Target, a fungal AdoMet activation domain-containing protein: MVKSDQDVIKDFNKTVNMTADELEKWLKLEASQNSGWSKDDGSGESVGHESGRKIIAILQKNPKKDPSKYDQDDIAHMRKVAAYNKRHLAQEEKAKQDTESNSYKSLKNWGHDAQKS

Starting nanobody, numbered sequentially like the target: QVQLVESGGGLVRPGGSLRLSCAASGSIYPFEAMGWYRQAPGKQRELVARITFLDRTKYADSVKGRFTISRDNAKNAVYLQMNSLKPEDTAVYYCNAKEFFGNGRIYWGQGTQVTVSS

Predicted structure:
């Protein structure tokens, strides 16, 4: 079942609880780094960092979060972010409780700070 | 436990097509990347194609333009469409997947035989 674009936008804006500035500062920290196969494709950038960068761009392009102003490429990435965060949070209890865990750090690359409430 | 199960291999004539599928049981986490490797008798295992969670792809030069990798993130599945098959594509094809989290563990399937012969 494929969620509508409007539902995807709603889910993204609910789960991405970091501002563009917060996420940009986070991605500059060494703690945000993940190694992985993404480096083998010549990009030098992990999948989590690639996602975080795209999230920053989405947030900066539409700071008022107007649902009518997201383009289709943004919505496609928002769909992946919402799916990733939903699945990750459902599977990892420790992400919510341990700021040193890889789960906590990975969620932040995807715009979700589990310590915010 | 994560298990990767390949399917779709078989015997095909040169110029033919096959579609390989690989699904992960125990879909606990999305995978950072999934891919296909192959090993012919007497040769080392080599990368055929790889795709990340964000759909960034890499192909071996020998298969570019003939093979297409895709994935279904909701199913934790990866596919390899193989067109214009040649005898040199004959090999056991292995699926693999890399975790996002923890130790970055890589899982491998058991392999599926692809034989291209007249």
């Amino acid at each position: 079942m494929v969620k509508s674009d409007q539902d995807v936008i709603k889910d993204f804006n609910k789960t991405v609880n970091m501002t563009a500035d917060e996420l940009e500062k986070w991605l500059k920290l060494e703690a945000s780094q993940n190694s992985g196969w993404s480096k083998d494709d010549g990009s030098g950038e992990s999948v989590g960092h690639e996602s975080g960068r795209k999230i920053i761009a989405i947030l900066q392009k539409n700071p008022k979060k107007d649902p009518s102003k997201y383009d289709q490429d943004d919505i496609a990435h928002m769909r992946k972010v919402a799916a990733y965060n939903k699945r990750h949070l459902a599977q990892e209890e420790k992400a919510k409780q341990d700021t040193e865990s890889n789960s906590y750090k990975s969620l932040k690359n995807w715009g979700h700070d589990a310590q915010k409430s | 436990q994560v298990q990767l199960v390949e399917s779709g291999g078989g015997l095909v004539r040169p110029g033919g097509s096959l579609r390989l599928s690989c699904a992960a049981s125990g879909s606990i986490y999305p995978f950072e990347a999934m891919g296909w490797y192959r090993q012919a008798p007497g040769k080392q295992r080599e990368l055929v194609a790889r795709i990340t969670f964000l759909d960034r792809t890499k192909y071996a030069d020998s298969v570019k333009g003939r093979f297409t990798i895709s994935r279904d993130n909701a199913k934790n599945a990866v596919y390899l469409q193989m067109n214009s098959l040649k005898p040199e594509d004959t090999a056991v094809y292995y699926c693999n997947a890399k975790e996002f989290f923890g130790n970055g563990r890589i899982y491998w399937g058991q392999g599926t035989q692809v034989t291209v012969s007249s």

The site was mostly helical. On the target, Trp37, Val47, Tyr84 and Trp110 offered hydrophobic surface, bordered by charged Asp41, Glu50, Lys80 and Arg87. All structures and binding effects here were computed, and none were measured. Mutations always refer to the nanobody.

## Round 1

Ile28Gln changed a CDR1 residue that grazed target Arg87, and Phe100Glu a CDR3 ring lying against target Val47, Tyr84 and Trp110. Predicted binding was essentially unchanged, so the starting design remained the incumbent. Glu100 hydrogen-bonded to target Tyr84, Ser106, Asn109 and Trp110, perhaps offsetting the lost packing.

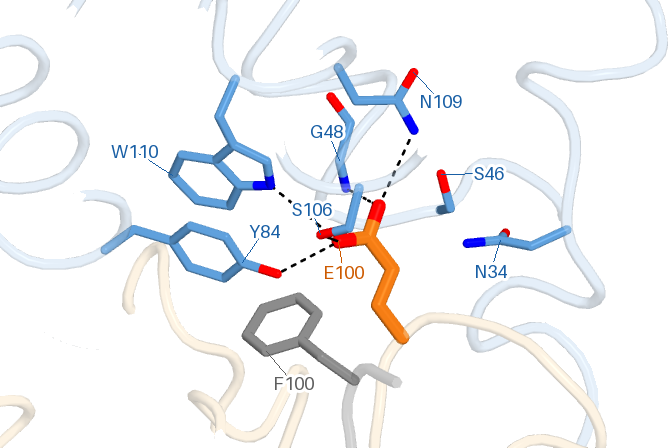
Phe100Glu near target Tyr84, Ser106 and Trp110, with the old side chain gray, the new one orange and target residues blue. Dashes in these pictures mark polar contacts in a single prediction; the description keeps to bonds found in a majority of the models.

## Round 2

Thr52Val removed a hydroxyl beside target Val47 in CDR2, while Phe101Ser removed a ring resting on target Tyr84 and His88. Predicted affinity decreased sharply. No reliable pose emerged, though serine plausibly left too much of that surface uncovered.

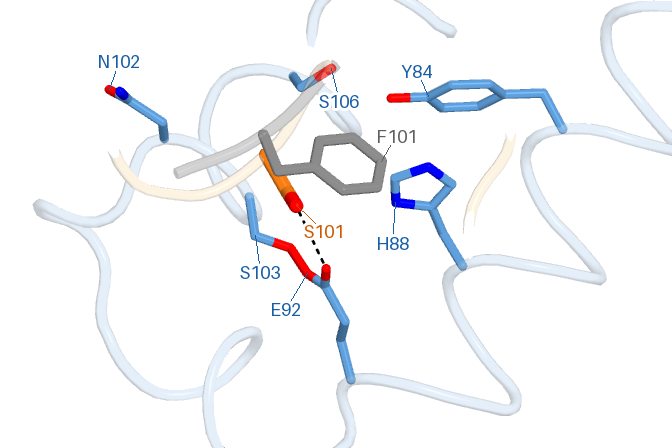
Phe101Ser with target Tyr84 and His88.

## Round 3

Gly35Gln altered a position without steady target contact, and Phe53Asn replaced the CDR2 ring touching target Trp110. The result was a large predicted loss. The variant could not be placed confidently; losing the ring or crowding the fold at position 35 could each have been responsible.

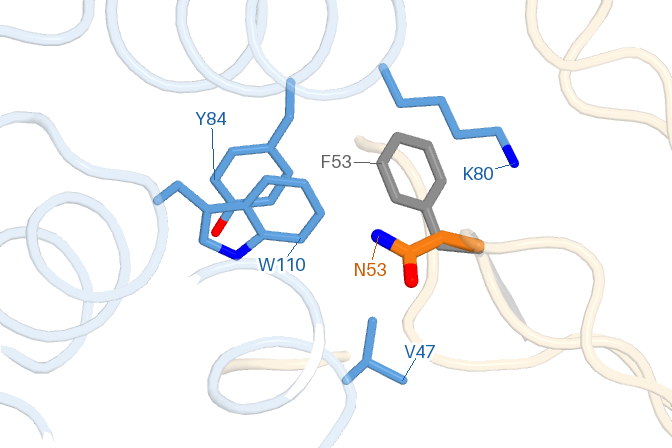
Phe53Asn overlaid on the earlier pose, near target Tyr84 and Trp110.

## Round 4

Arg50Lys changed a CDR2 residue lying on target Trp37. Leu54Tyr enlarged one enclosed by target Val47, Glu50, Ser51, His77, Lys80 and Trp110. The pair badly underperformed in silico. With no trustworthy pose, I could only suspect that this pocket fitted leucine too closely to accept tyrosine.

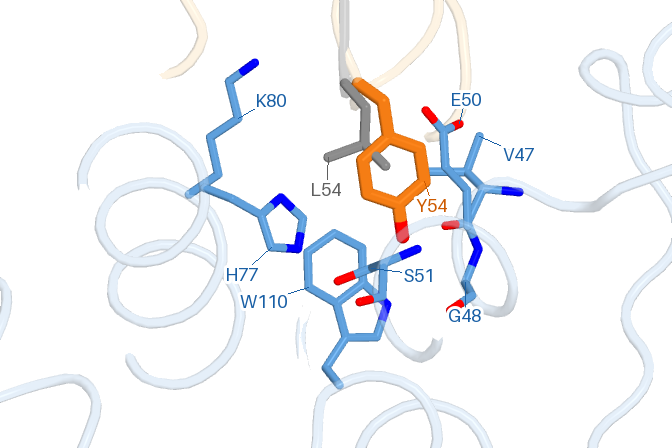
Leu54Tyr overlaid on the earlier pose, among target Val47, His77 and Trp110.

## Round 5

Ile28Gln and Phe100Glu returned alongside Phe53Tyr and Phe101Tyr, which added hydroxyls to the rings on target Trp110 and on target Tyr84 and His88, respectively. Predicted affinity increased, and all four entered the incumbent.

Tyr53 now spanned target Lys80, Tyr84 and Trp110, while Tyr101 met target His88, Glu92, Asn102 and Ser103. Since the other two mutations were neutral together in round 1, the tyrosines as a pair probably made the difference, keeping aromatic packing while suiting polar surroundings.

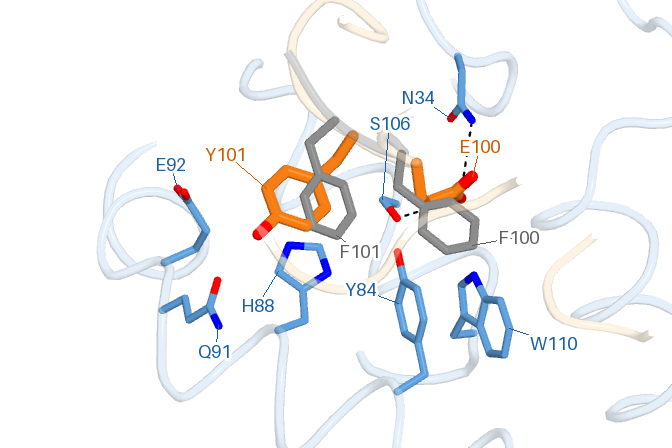
Phe101Tyr and Phe100Glu near target Tyr84, His88 and Glu92.

## Round 6

Tyr29Asp, Pro30Arg and Glu32Thr changed CDR1 residues touching target Gln91, Tyr84 and the Trp37/Val47 patch, respectively. Gly102Asp changed a CDR3 residue whose backbone bonded to target Asn102. The modelled interface deteriorated. Asp29 made a backbone hydrogen bond to target Arg87, but Arg30 and Thr32 only brushed the target, suggesting looser CDR1 packing.

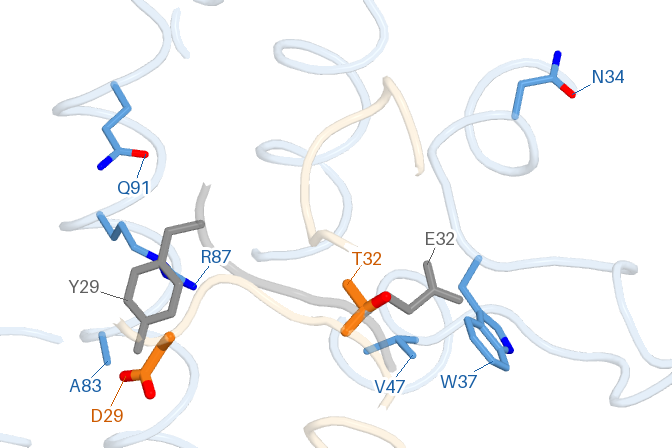
Glu32Thr and Tyr29Asp with target Trp37, Val47, Arg87 and Gln91.

## Round 7

Gly102Leu and Asn103Trp added bulk to CDR3, where the glycine bonded to target Asn102 and the asparagine had no steady partner. Predicted binding was reduced. Trp103 leaned on target Asn102, but the backbone bond disappeared, possibly because the loop needed glycine's flexibility.

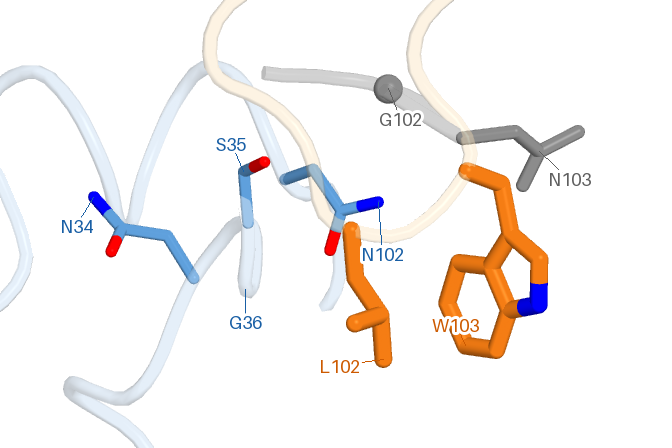
Gly102Leu and Asn103Trp near target Asn34 and Asn102, with the old binder overlaid on the new pose.

## Round 8

Tyr53Gln replaced the ring across target Lys80, Tyr84 and Trp110, and Leu54Arg put a charge in the neighboring pocket. A steep predicted loss followed, with no dependable pose. Removing two adjacent hydrophobic anchors was the likely cause.

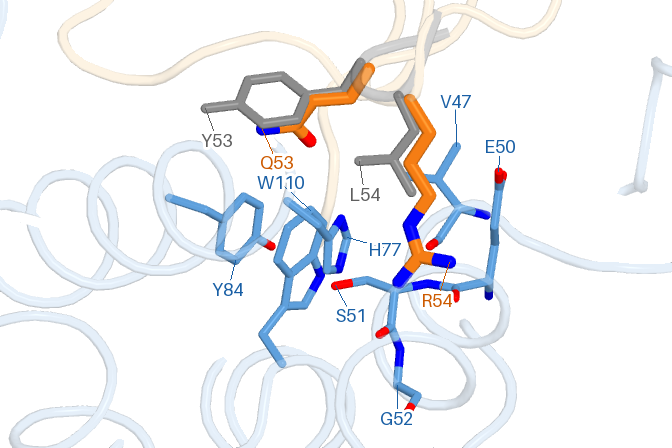
Leu54Arg and Tyr53Gln overlaid on the earlier pose, near target Val47, Tyr84 and Trp110.

## Round 9

Pro30Leu changed the residue against target Tyr84, and Arg50Leu one that by now lacked steady contact. This variant outperformed the incumbent in silico and replaced it.

Leu30 covered target Tyr84 and Arg87 and made a backbone hydrogen bond to target His88, while Leu50 touched target Asp41. The nanobody's Glu32 also gained a hydrogen bond to target Tyr84. A longer side chain and freer backbone at position 30 may have seated CDR1 better, although neither mutation was tried alone.

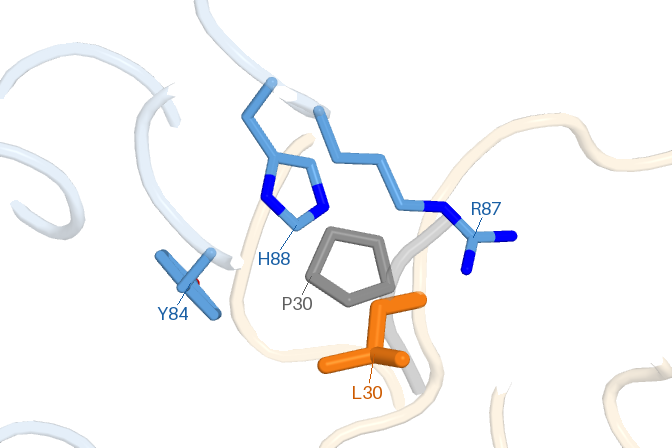
Pro30Leu with target Tyr84, Arg87 and His88.

## Round 10

Ala33Leu enlarged a CDR1 residue on target Trp37, while Arg105Glu reversed a CDR3 charge with no steady partner. Predicted binding improved, and both were carried forward. Leu33 still packed on target Trp37, presumably covering more of the ring. Glu105 stayed out of contact, so any contribution from it was probably indirect.

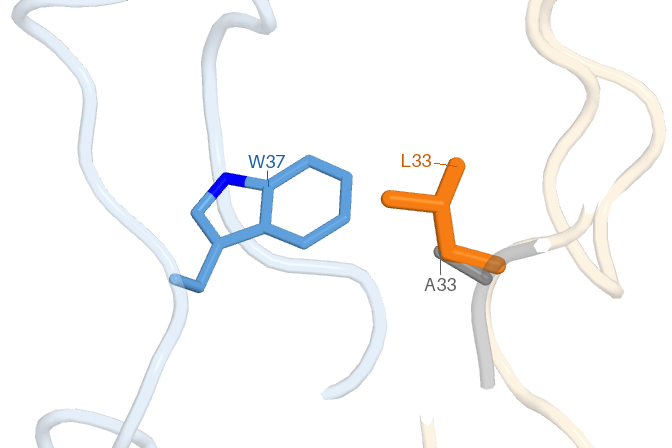
Ala33Leu beside target Trp37.

## Round 11

Leu33Trp put a larger group against target Trp37, and Asp55Leu replaced the CDR2 acid salt-bridged to target Lys80. Predicted affinity fell substantially. Both new residues touched the same partners, but leucine could not pair with the charge, and the nanobody's Glu32 left target Tyr84. Lost charge pairing and crowding may both have mattered.

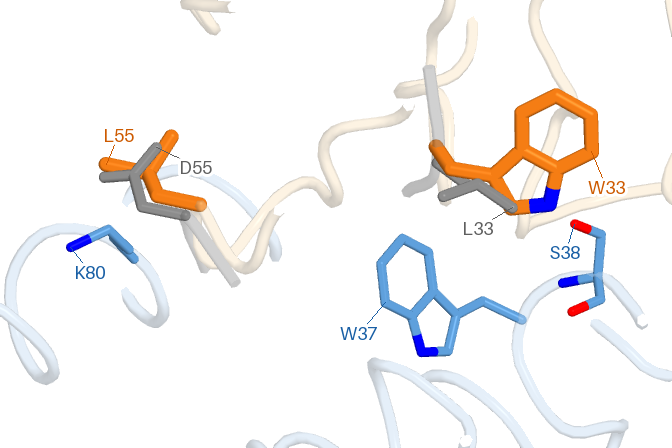
Leu33Trp and Asp55Leu with target Trp37 and Lys80.

## Round 12

Ser27Gln changed a CDR1 residue whose backbone bonded to target Arg87, and Leu33Phe placed a ring at the target Trp37 contact. The pair underperformed in silico. Phe33 kept that contact, but Gln27 had no steady partner and the nanobody's Tyr29 lost target His88, Gln91 and Glu92. As with tryptophan, an aromatic at 33 may have displaced CDR1.

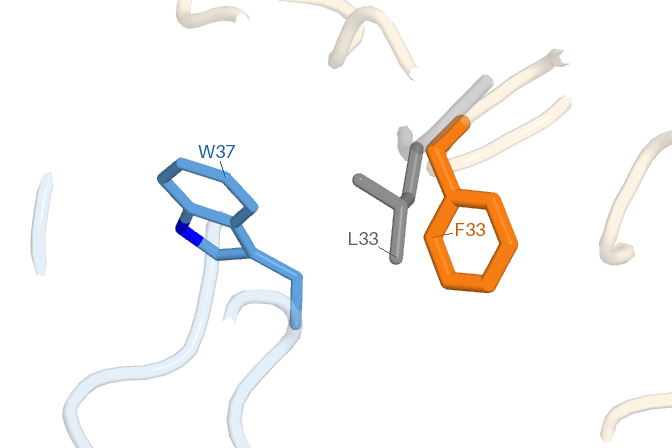
Leu33Phe beside target Trp37.

## Round 13

Tyr53Val and Leu54Gln changed the residues around target Lys80 and Trp110, and Lys58His a CDR2 residue skimming target Asp41 and Gly42. Glu100Tyr replaced an acid now bonded to the backbone of target Val47 and Gly48. The modelled interface deteriorated markedly.

Val53 retained only target Trp110, Gln54 brought a polar group into the pocket, and His58 touched target Asp41. Tyr100 turned to target Asn102 and Ser106. Several anchors had probably weakened at once.

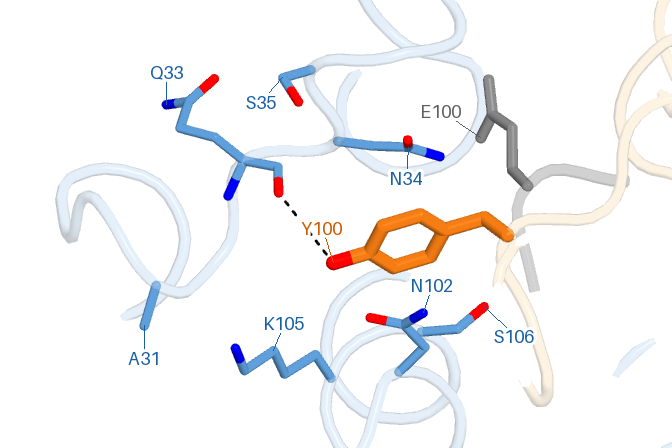
Glu100Tyr with target Asn34, Asn102 and Ser106.

## Round 14

Lys58Asn shortened the residue near target Asp41, and Glu100Phe restored the original ring in place of the acid bonded to target Val47 and Gly48. Predicted affinity decreased. Asn58 touched target Trp37, and Phe100 packed against target Val47, Tyr84, His88 and Trp110. The nanobody's Glu32 lost target Tyr84, so the ring may have competed with the remodelled CDR1.

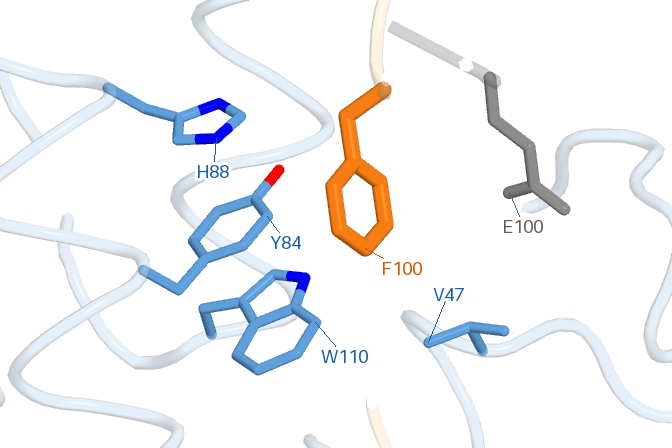
Glu100Phe among target Val47, Tyr84, His88 and Trp110, with the old binder overlaid on the new pose.

## Round 15

Lys58Tyr changed the lysine near target Asp41 and Gly42, and Gly102Asp again replaced the glycine bonded to target Asn102. Predicted binding was greatly reduced. Tyr58 reached target Lys39, Asp102 had no steady contact, and CDR1 lost hydrogen bonds to target Tyr84 and Glu92. The contacts did not reveal which mutation mattered more.

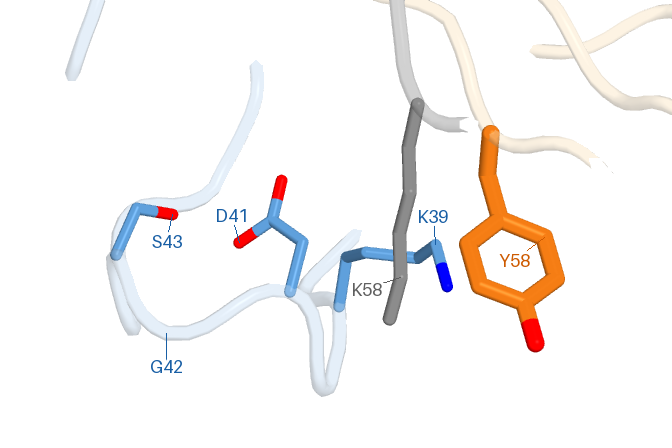
Lys58Tyr near target Lys39, Asp41 and Gly42.

## Round 16

Leu30Thr shrank the residue on target Tyr84, Arg87 and His88, and Leu54Arg again charged the pocket beside target Trp110. In CDR3, Lys98Ile and Asn103Asp changed residues touching target Gly36 and grazing target Asn102. The predicted loss was large, and no credible pose was found. Arginine at 54, shared with round 8, was the leading suspect.

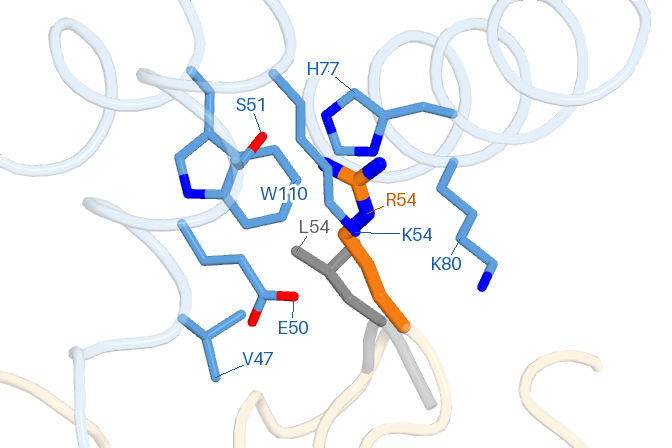
Leu54Arg overlaid on the earlier pose, among target Val47, Glu50, Lys80 and Trp110.

## What the predictions favored

The best design came from round 10 and far outperformed the start in silico, with a confidently modelled interface. It carried Ile28Gln, Pro30Leu, Ala33Leu, Arg50Leu, Phe53Tyr, Phe100Glu, Phe101Tyr and Arg105Glu.

Final sequence: QVQLVESGGGLVRPGGSLRLSCAASGSQYLFELMGWYRQAPGKQRELVALITYLDRTKYADSVKGRFTISRDNAKNAVYLQMNSLKPEDTAVYYCNAKEEYGNGEIYWGQGTQVTVSS

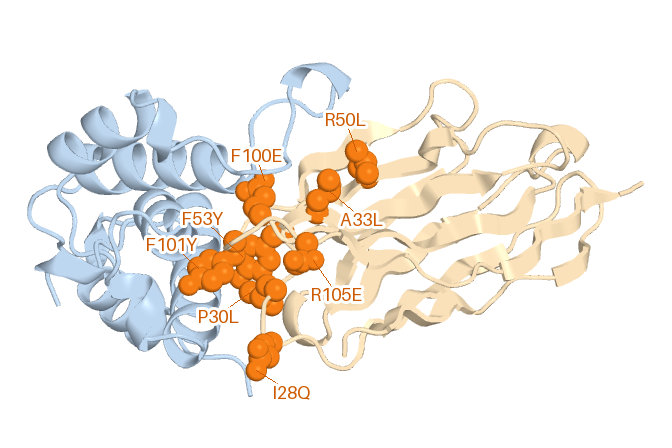
The final complex, with the target pale blue, the nanobody pale orange and side chains differing from the start as orange spheres.

Mutations always came in groups, so single-position preferences remained inferences. In CDR2, the predictions favored Leu54 in the pocket around target Val47, His77 and Trp110, with an aromatic Tyr53 beside it. Asp55 and Arg56 matched the charges of target Lys80 and Glu50.

In CDR1, they favored medium-sized aliphatic side chains, Leu30 on target Tyr84 and Leu33 on target Trp37, along with Tyr29 by target His88 and Glu32 bonded to target Tyr84. In CDR3, they favored Glu100 against the backbone of target Val47 and Gly48, Tyr101 on target His88, and a flexible Gly102.

The changes to avoid, going by the predicted losses, were polar or bulky replacements for Leu54, removing the ring at 53 or 101, aromatics at 33, any side chain at 102, and giving up the salt bridge to target Lys80.